Client: What surface does this nanobody cover on its target, a bacterial SnoaL-like domain-containing protein?

Target sequence: MSTEQLMQRFAAALETDISILKELCSENCKLWHSNDNVWMEQRPALEAFMVAQQAGMIPKFDEVRTMATANGFLAQTSLTMPKIGKIHALQLMTVKDGRISSIEEYIGPEMDLAARLAEA

Starting nanobody: QVQLQESGGGLVQPGGSLRLSCAASGRTLSDSVGSWFRQAPGKEREFVAVAKWDGDKKFYADSVQGRFTVSRDDAKNTVYLQMNSLKPEDTAVYYCAILRPEYFYFYYLYWGQGTQVTVSA

Here is the predicted structure of the unmutated complex.
Amino acid sequence: MSTEQLMQRFAAALETDISILKELCSENCKLWHSNDNVWMEQRPALEAFMVAQQAGMIPKFDEVRTMATANGFLAQTSLTMPKIGKIHALQLMTVKDGRISSIEEYIGPEMDLAARLAEA
Amino acid sequence: QVQLQESGGGLVQPGGSLRLSCAASGRTLSDSVGSWFRQAPGKEREFVAVAKWDGDKKFYADSVQGRFTVSRDDAKNTVYLQMNSLKPEDTAVYYCAILRPEYFYFYYLYWGQGTQVTVSA
Repeated sequence: MSTEQLMQRFAAALETDISILKELCSENCKLWHSNDNVWMEQRPALEAFMVAQQAGMIPKFDEVRTMATANGFLAQTSLTMPKIGKIHALQLMTVKDGRISSIEEYIGPEMDLAARLAEA
Repeated sequence: QVQLQESGGGLVQPGGSLRLSCAASGRTLSDSVGSWFRQAPGKEREFVAVAKWDGDKKFYADSVQGRFTVSRDDAKNTVYLQMNSLKPEDTAVYYCAILRPEYFYFYYLYWGQGTQVTVSA
């Protein structure tokens, strides 16, 4: 599968059915989060997201953009989660042999920096 | 911490029925989502069913649609899977999995130990 086809199917999966990533990712795909700086197996995280999506807990994305890179692609996403608030994320996908072999996720909560500085 | 214990598995003939239970302890499941997965020998674990804790929203894998029903009993803090018209391909270890939203973007599944279901003539 070409990187452009992977990008298109990845964006569609976010909006409709995340289980499609089982076809797009290698079985041993690794996942990293900026929050804890830990690498883990991607499949368990996919299962959790799939349950959340099927249960109606994943709101419609405010923004989804993808861009090709030298070794794969990235996705920039934004959404507002119930009880958690607005989140901005960047996912960097490495592609090997026509499949996603790793995902690095940078996750940032939206915050009012001016209000934070006024408290100082 | 949530602890999960499945029960109700066993050996059953094709066309038979079983009711699996998943008892949660440690805290209530009011904001949690109950789900079921299964794993047959030599295969990847696969999704079976999900129910939101309030019980109104339910989704099933295509392979079990119309045969399996997920439900809950809030008083007993328990999630159920009613399995009807069982087929040999339903043979697997069945796992209860409870979804809780974690910090920020994270969703995390808490898994039970599993209960064996065997469907054979």

Consultant: It covers the target's largely hydrophobic helical stretch from Glu47 to Ala55 and the following loop, while CDR3 reaches strands bearing His33, Ile87 and Ile107. Numbering is sequential along each chain, not an antibody scheme. All structures and binding changes here are computed, with no measurement to confirm them.

Client: Does P101L+Y107R+L109I make the binder less effective?

Consultant: Yes, predicted binding is weaker, with no reliable pose. The binder's Tyr107 originally lies against target Ala48, Ala52, Met57 and Ile58. Charged arginine may suit that greasy patch poorly, though the other mutations could contribute.

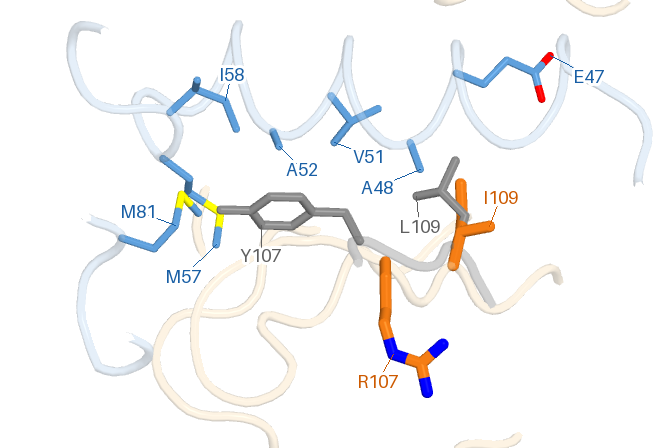
Y107R and L109I overlaid on the earlier pose near target Ala48, Val51 and Met57, with old side chains gray, new ones orange and target residues blue. In every panel, a dashed line is a polar contact in that particular model; only those that persist from model to model count as bonds in the text.

Client: Does P101R+F106H leave affinity intact?

Consultant: Predicted affinity actually increases, making this the parent sequence. In CDR3, Phe106 only rests against target His33 and Asn35, whereas histidine hydrogen-bonds to His33 and Glu105, plausibly a better polar match. The binder's Arg101 also grazes target Met81 and Ile84, so the credit is unresolved.

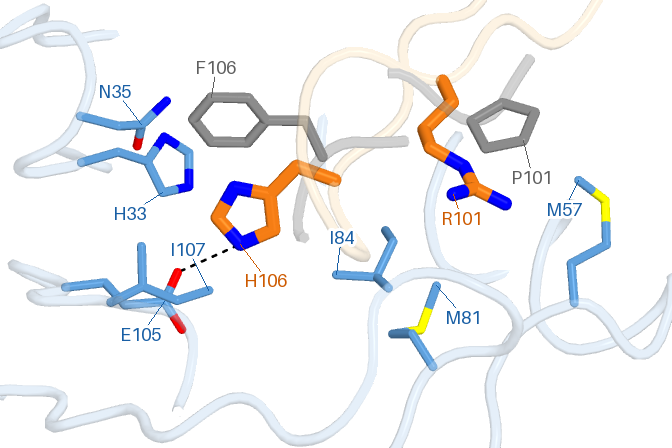
F106H and P101R with target His33, Glu105, Met81 and Ile84.

Client: Would I regret ordering R100I+Y103Q+F104Y?

Consultant: No, modelled binding improves, and all three carry forward. The binder's Gln103 turns simple contact with target Asn35 into a hydrogen bond, which may help. Its Tyr104 keeps phenylalanine's contacts with target Ile84, Ile87, Ile107 and Pro109, while position 100 still has no steady partner.

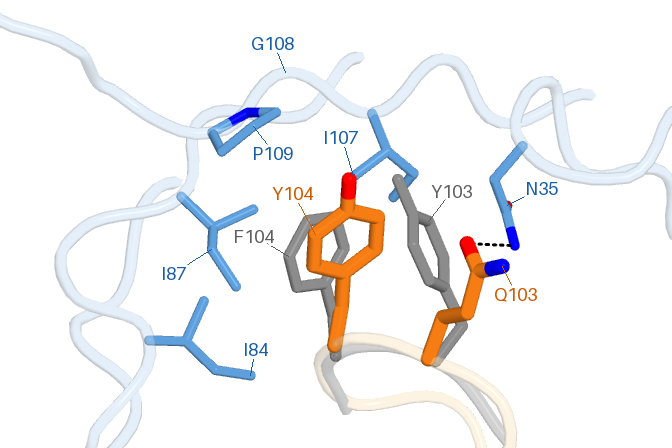
F104Y and Y103Q with target Asn35, Ile87, Ile107 and Pro109.

Client: Does K57W+L99F impair binding?

Consultant: Yes, severely, in the prediction. CDR2's Trp57 meets target Ala55 just as lysine does. CDR3's Phe99 keeps leucine's contacts with target Ala48 and Val51 but loses Ala52. The ring may be too bulky against the helix, though neither mutation is isolated.

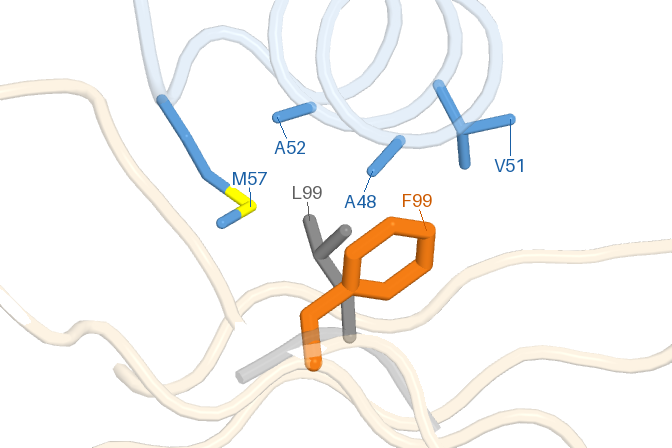
L99F with target Ala48, Val51 and Ala52.

Client: Does S35F+Y107F+Y108I retain less affinity than the parent sequence?

Consultant: Yes, far less is predicted, and the pose shifts. CDR1's small Ser35, beside target Val51, becomes a ring spanning Ala48, Val51 and Ala52, perhaps wedging the partners apart. Binder position 107 moves to target Met81 and Ile84, and position 108 from Met40 to Asp36. Framework Arg45 loses its salt bridge to target Glu47.

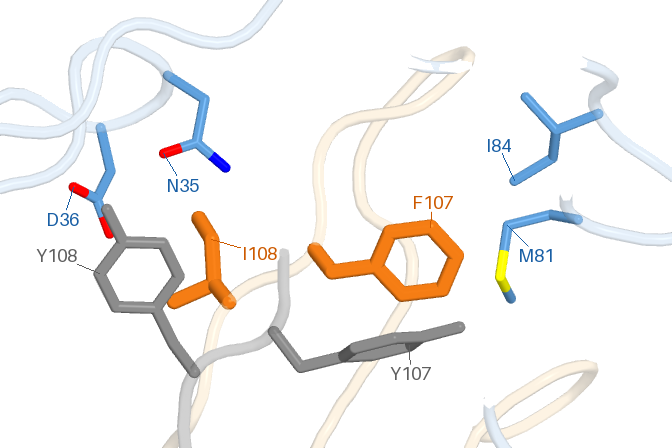
Y107F and Y108I near target Asp36, Met81 and Ile84, with the old binder overlaid on the new pose.

Client: Is the binder less effective with R101Y+Y107L?

Consultant: Yes, much less by prediction, and no dependable pose emerges. In the parent sequence, Arg101 touches target Ile84, and Tyr107 covers target Ala52, Met57 and Ile58. Leucine is hydrophobic too, so ring shape may matter, but Tyr101 could equally be responsible.

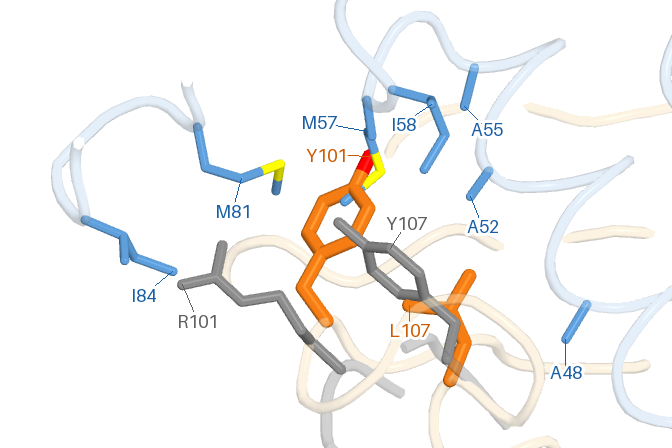
Y107L and R101Y overlaid on the earlier pose near target Met57, Ile58 and Ile84.

Client: Does affinity survive F59T+Q103L+Y104Q intact?

Consultant: No, computed affinity drops. CDR2's Thr59 keeps contact with target Gln54 and adds a hydrogen bond to its backbone. However, the binder's Leu103 cannot hydrogen-bond to target Asn35, and its Gln104 leaves the hydrophobic patch around target Ile87 and Pro109. The CDR3 losses probably outweigh the gain.

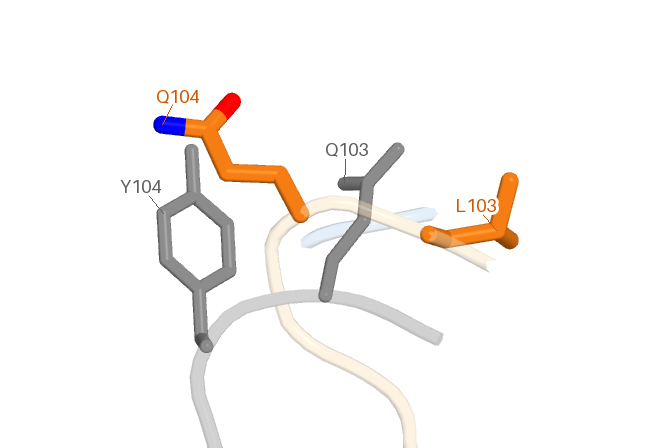
Y104Q and Q103L with the old binder overlaid on the new pose, and no target residue close enough to draw.

Client: Is W53P an order I'd regret?

Consultant: Probably; predicted binding gets worse. Neither residue at this CDR2 position touches the target steadily, so direct contacts don't explain it. Proline may reshape the loop by restricting its backbone.

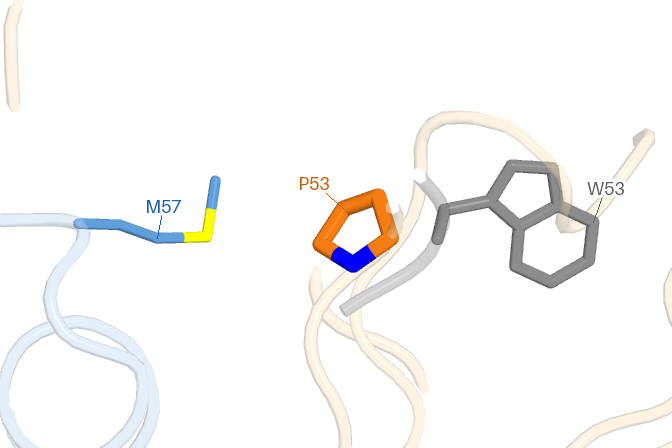
W53P with target Met57.

Client: Does Y105F+Y107H harm binding?

Consultant: Yes, modelled binding is impaired. The binder's Tyr105 touches target Leu79, Met81, Ile87 and Ile107 and hydrogen-bonds to Glu105. Phenylalanine, lacking the hydroxyl, keeps only Met81 and Ile87. The binder's smaller, more polar His107 holds target Ala52 but loses Met57 and Ile58. Either loss could matter.

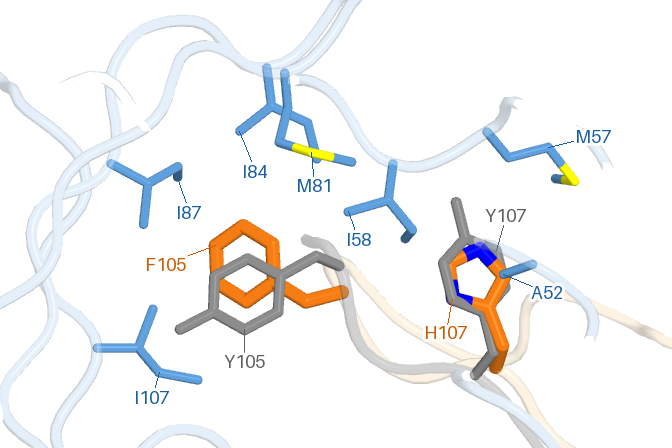
Y105F and Y107H with target Ala52, Met57, Met81 and Ile87.

Client: Does Y105G hold less affinity than the parent sequence?

Consultant: Yes, far less is expected. Glycine gives up the tyrosine's packing and its bond to target Glu105, merely brushing Ile84. The binder's Gln103 and Tyr104 lose contacts too. This lone mutation suggests that the tyrosine anchors CDR3, although glycine's flexibility may add to the damage.

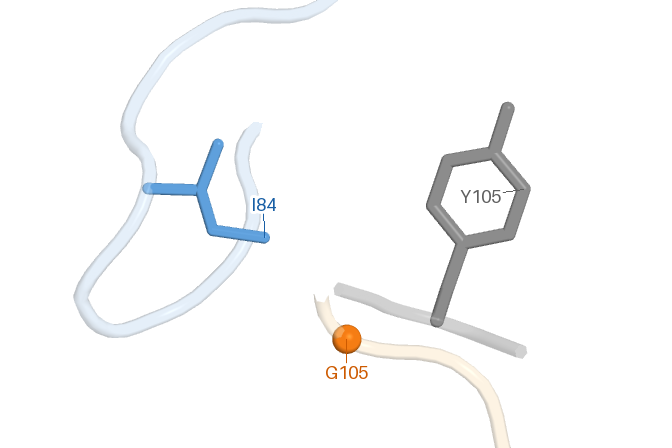
Y105G near target Ile84, with the old binder overlaid on the new pose.

Client: Does V33A render the binder less effective?

Consultant: No, the model makes it more effective, and it becomes the parent sequence. CDR1's Val33 presses against target Ala55 and Met57, which alanine only skims. Less bulk may let neighbours settle closer: the binder's Val50 gains target Val51 and Ala55, and its Tyr107 hydrogen-bonds to the backbone of target Met57.

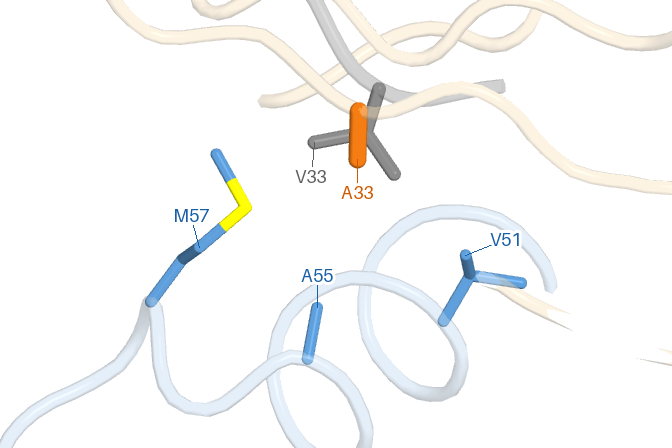
V33A with target Val51, Ala55 and Met57.

Client: Does K57T+Y107F leave affinity intact?

Consultant: Yes, predicted affinity is about the same, and the parent sequence stays. The binder's Thr57 still meets target Ala55. Its Phe107 loses the backbone hydrogen bond but still covers target Ala52, Met57 and Ile58, suggesting the ring matters more than the hydroxyl.

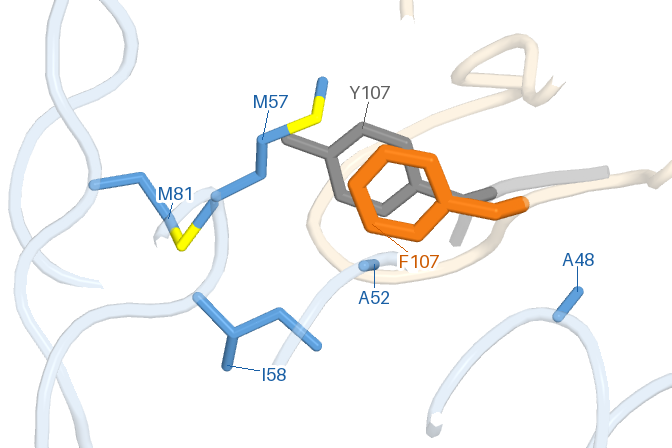
Y107F with target Ala52, Met57 and Ile58.

Client: Would I regret S32H+W53P+Y107F?

Consultant: Probably; computed binding is much worse. CDR1's His32 loses serine's faint contact with target Met57, which the binder's Pro53 now touches. Its Phe107 keeps the hydrophobic patch, without the hydrogen bond. Since Y107F appears tolerable alongside K57T and W53P hurts alone, suspicion falls on proline, possibly with histidine.

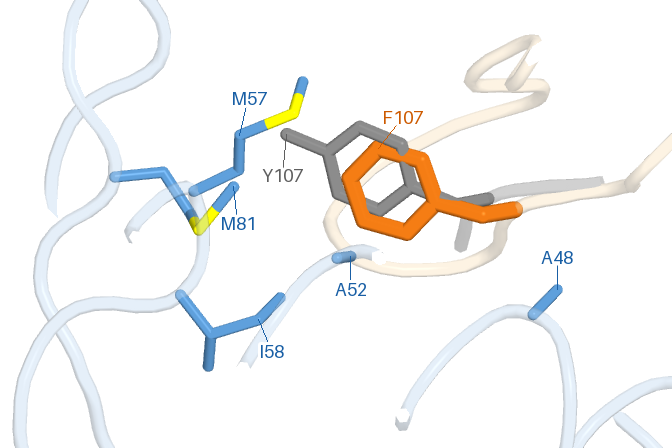
Y107F with target Ala48, Ala52, Met57 and Ile58.

Client: Does D56I impair binding?

Consultant: No, predicted binding is essentially unchanged, so the parent sequence stands. Neither aspartate nor isoleucine at this CDR2 position has a steady target partner, which may explain the indifference.

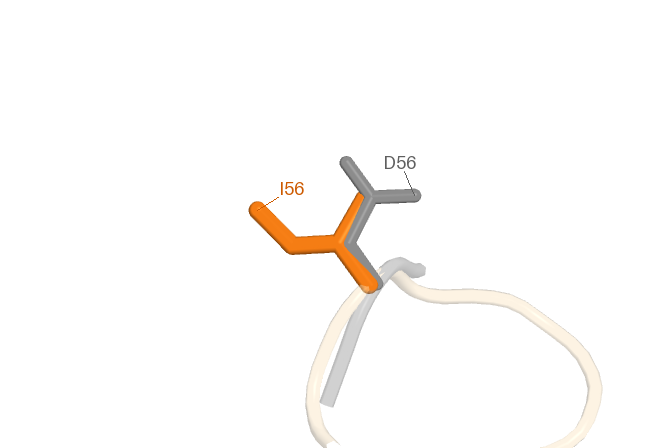
D56I, with no target residue close enough to draw.

Client: Does K52G retain less affinity than the parent sequence?

Consultant: No, about the same is predicted, and it isn't adopted. CDR2's Lys52 leans on target Met57, while glycine just grazes Ala55. The binder's Ala33 and Leu99 pick up contact with target Met57, perhaps compensating.

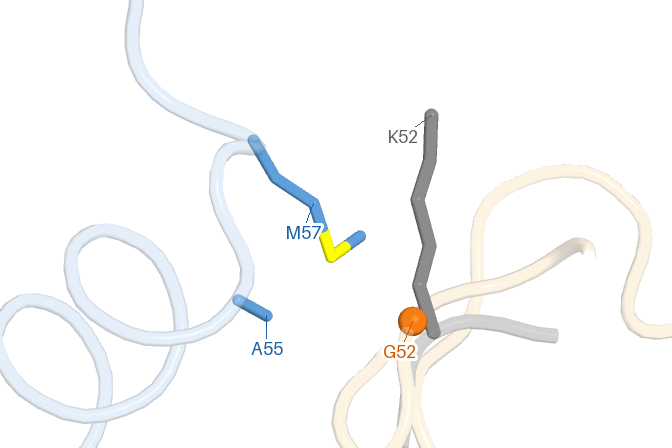
K52G with target Ala55 and Met57.

Client: Does L99A+Y108K make the binder less effective?

Consultant: No, it is predicted to be more effective, and both mutations stay. Binder position 99 shrinks from touching target Ala48, Val51 and Ala52 to Val51 alone. Position 108 leaves target Met40 and lightly meets Ala48. Framework Phe37 and Phe47 gain target Met50, so the helix may seat better, though neither mutation can be credited alone.

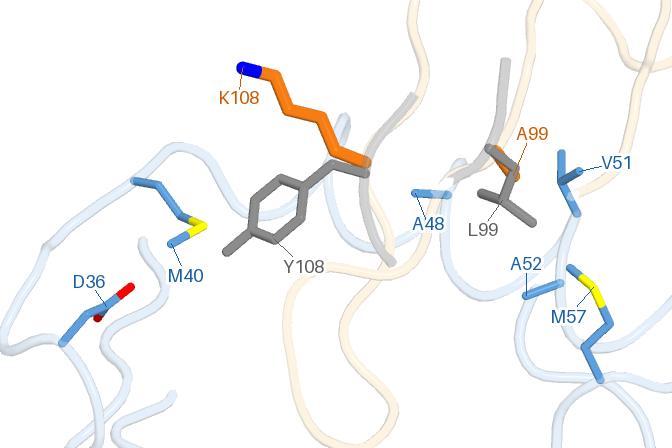
L99A and Y108K with target Met40, Ala48, Val51 and Ala52.

Client: Which design is best overall?

Consultant: That last one, combining V33A+L99A+R100I+P101R+Y103Q+F104Y+F106H+Y108K. It has a confidently modelled interface and far better predicted binding than the start.

Final nanobody: QVQLQESGGGLVQPGGSLRLSCAASGRTLSDSAGSWFRQAPGKEREFVAVAKWDGDKKFYADSVQGRFTVSRDDAKNTVYLQMNSLKPEDTAVYYCAIAIREQYYHYKLYWGQGTQVTVSA

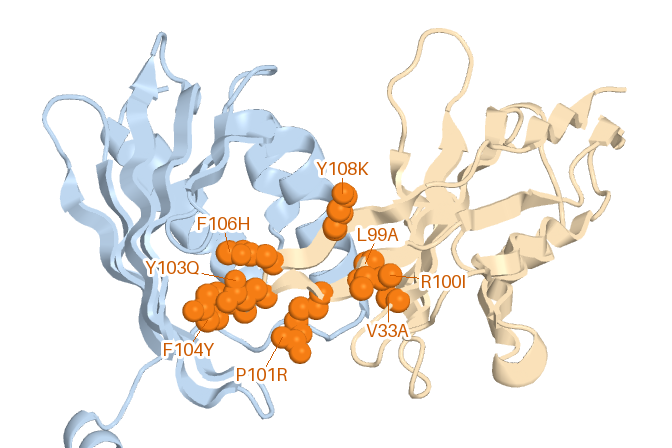
The final complex, with the target pale blue, the binder pale orange and side chains that differ from the start as orange spheres.

Client: What does this target want from a binder?

Consultant: The predictions favor a CDR3 that combines rings with polar partners. The clearest case is binder Tyr105, which lies among target Phe49, Leu79, Met81 and Ile107 and hydrogen-bonds to Gln91 and Glu105. They also favor aromatics at binder position 104, over target Ile87 and Pro109, and at 107, over Ala52, Met57 and Ile58. Binder Gln103 and His106 supply hydrogen bonds to target Asn35 and Glu105, respectively.

Facing the helix, they favor small side chains at binder position 33 and probably 35 and 99. Around these, the binder's Phe37, Phe47, Val50 and Leu109 provide hydrophobic cover, and its Arg45 pairs with target Glu47. Binder positions 52 and 56 look tolerant. Avoid removing Tyr105 or putting proline at 53 and, on the less certain evidence of combined mutations, bulky rings at 35 or 99 and anything but tyrosine or phenylalanine at 104 or 107.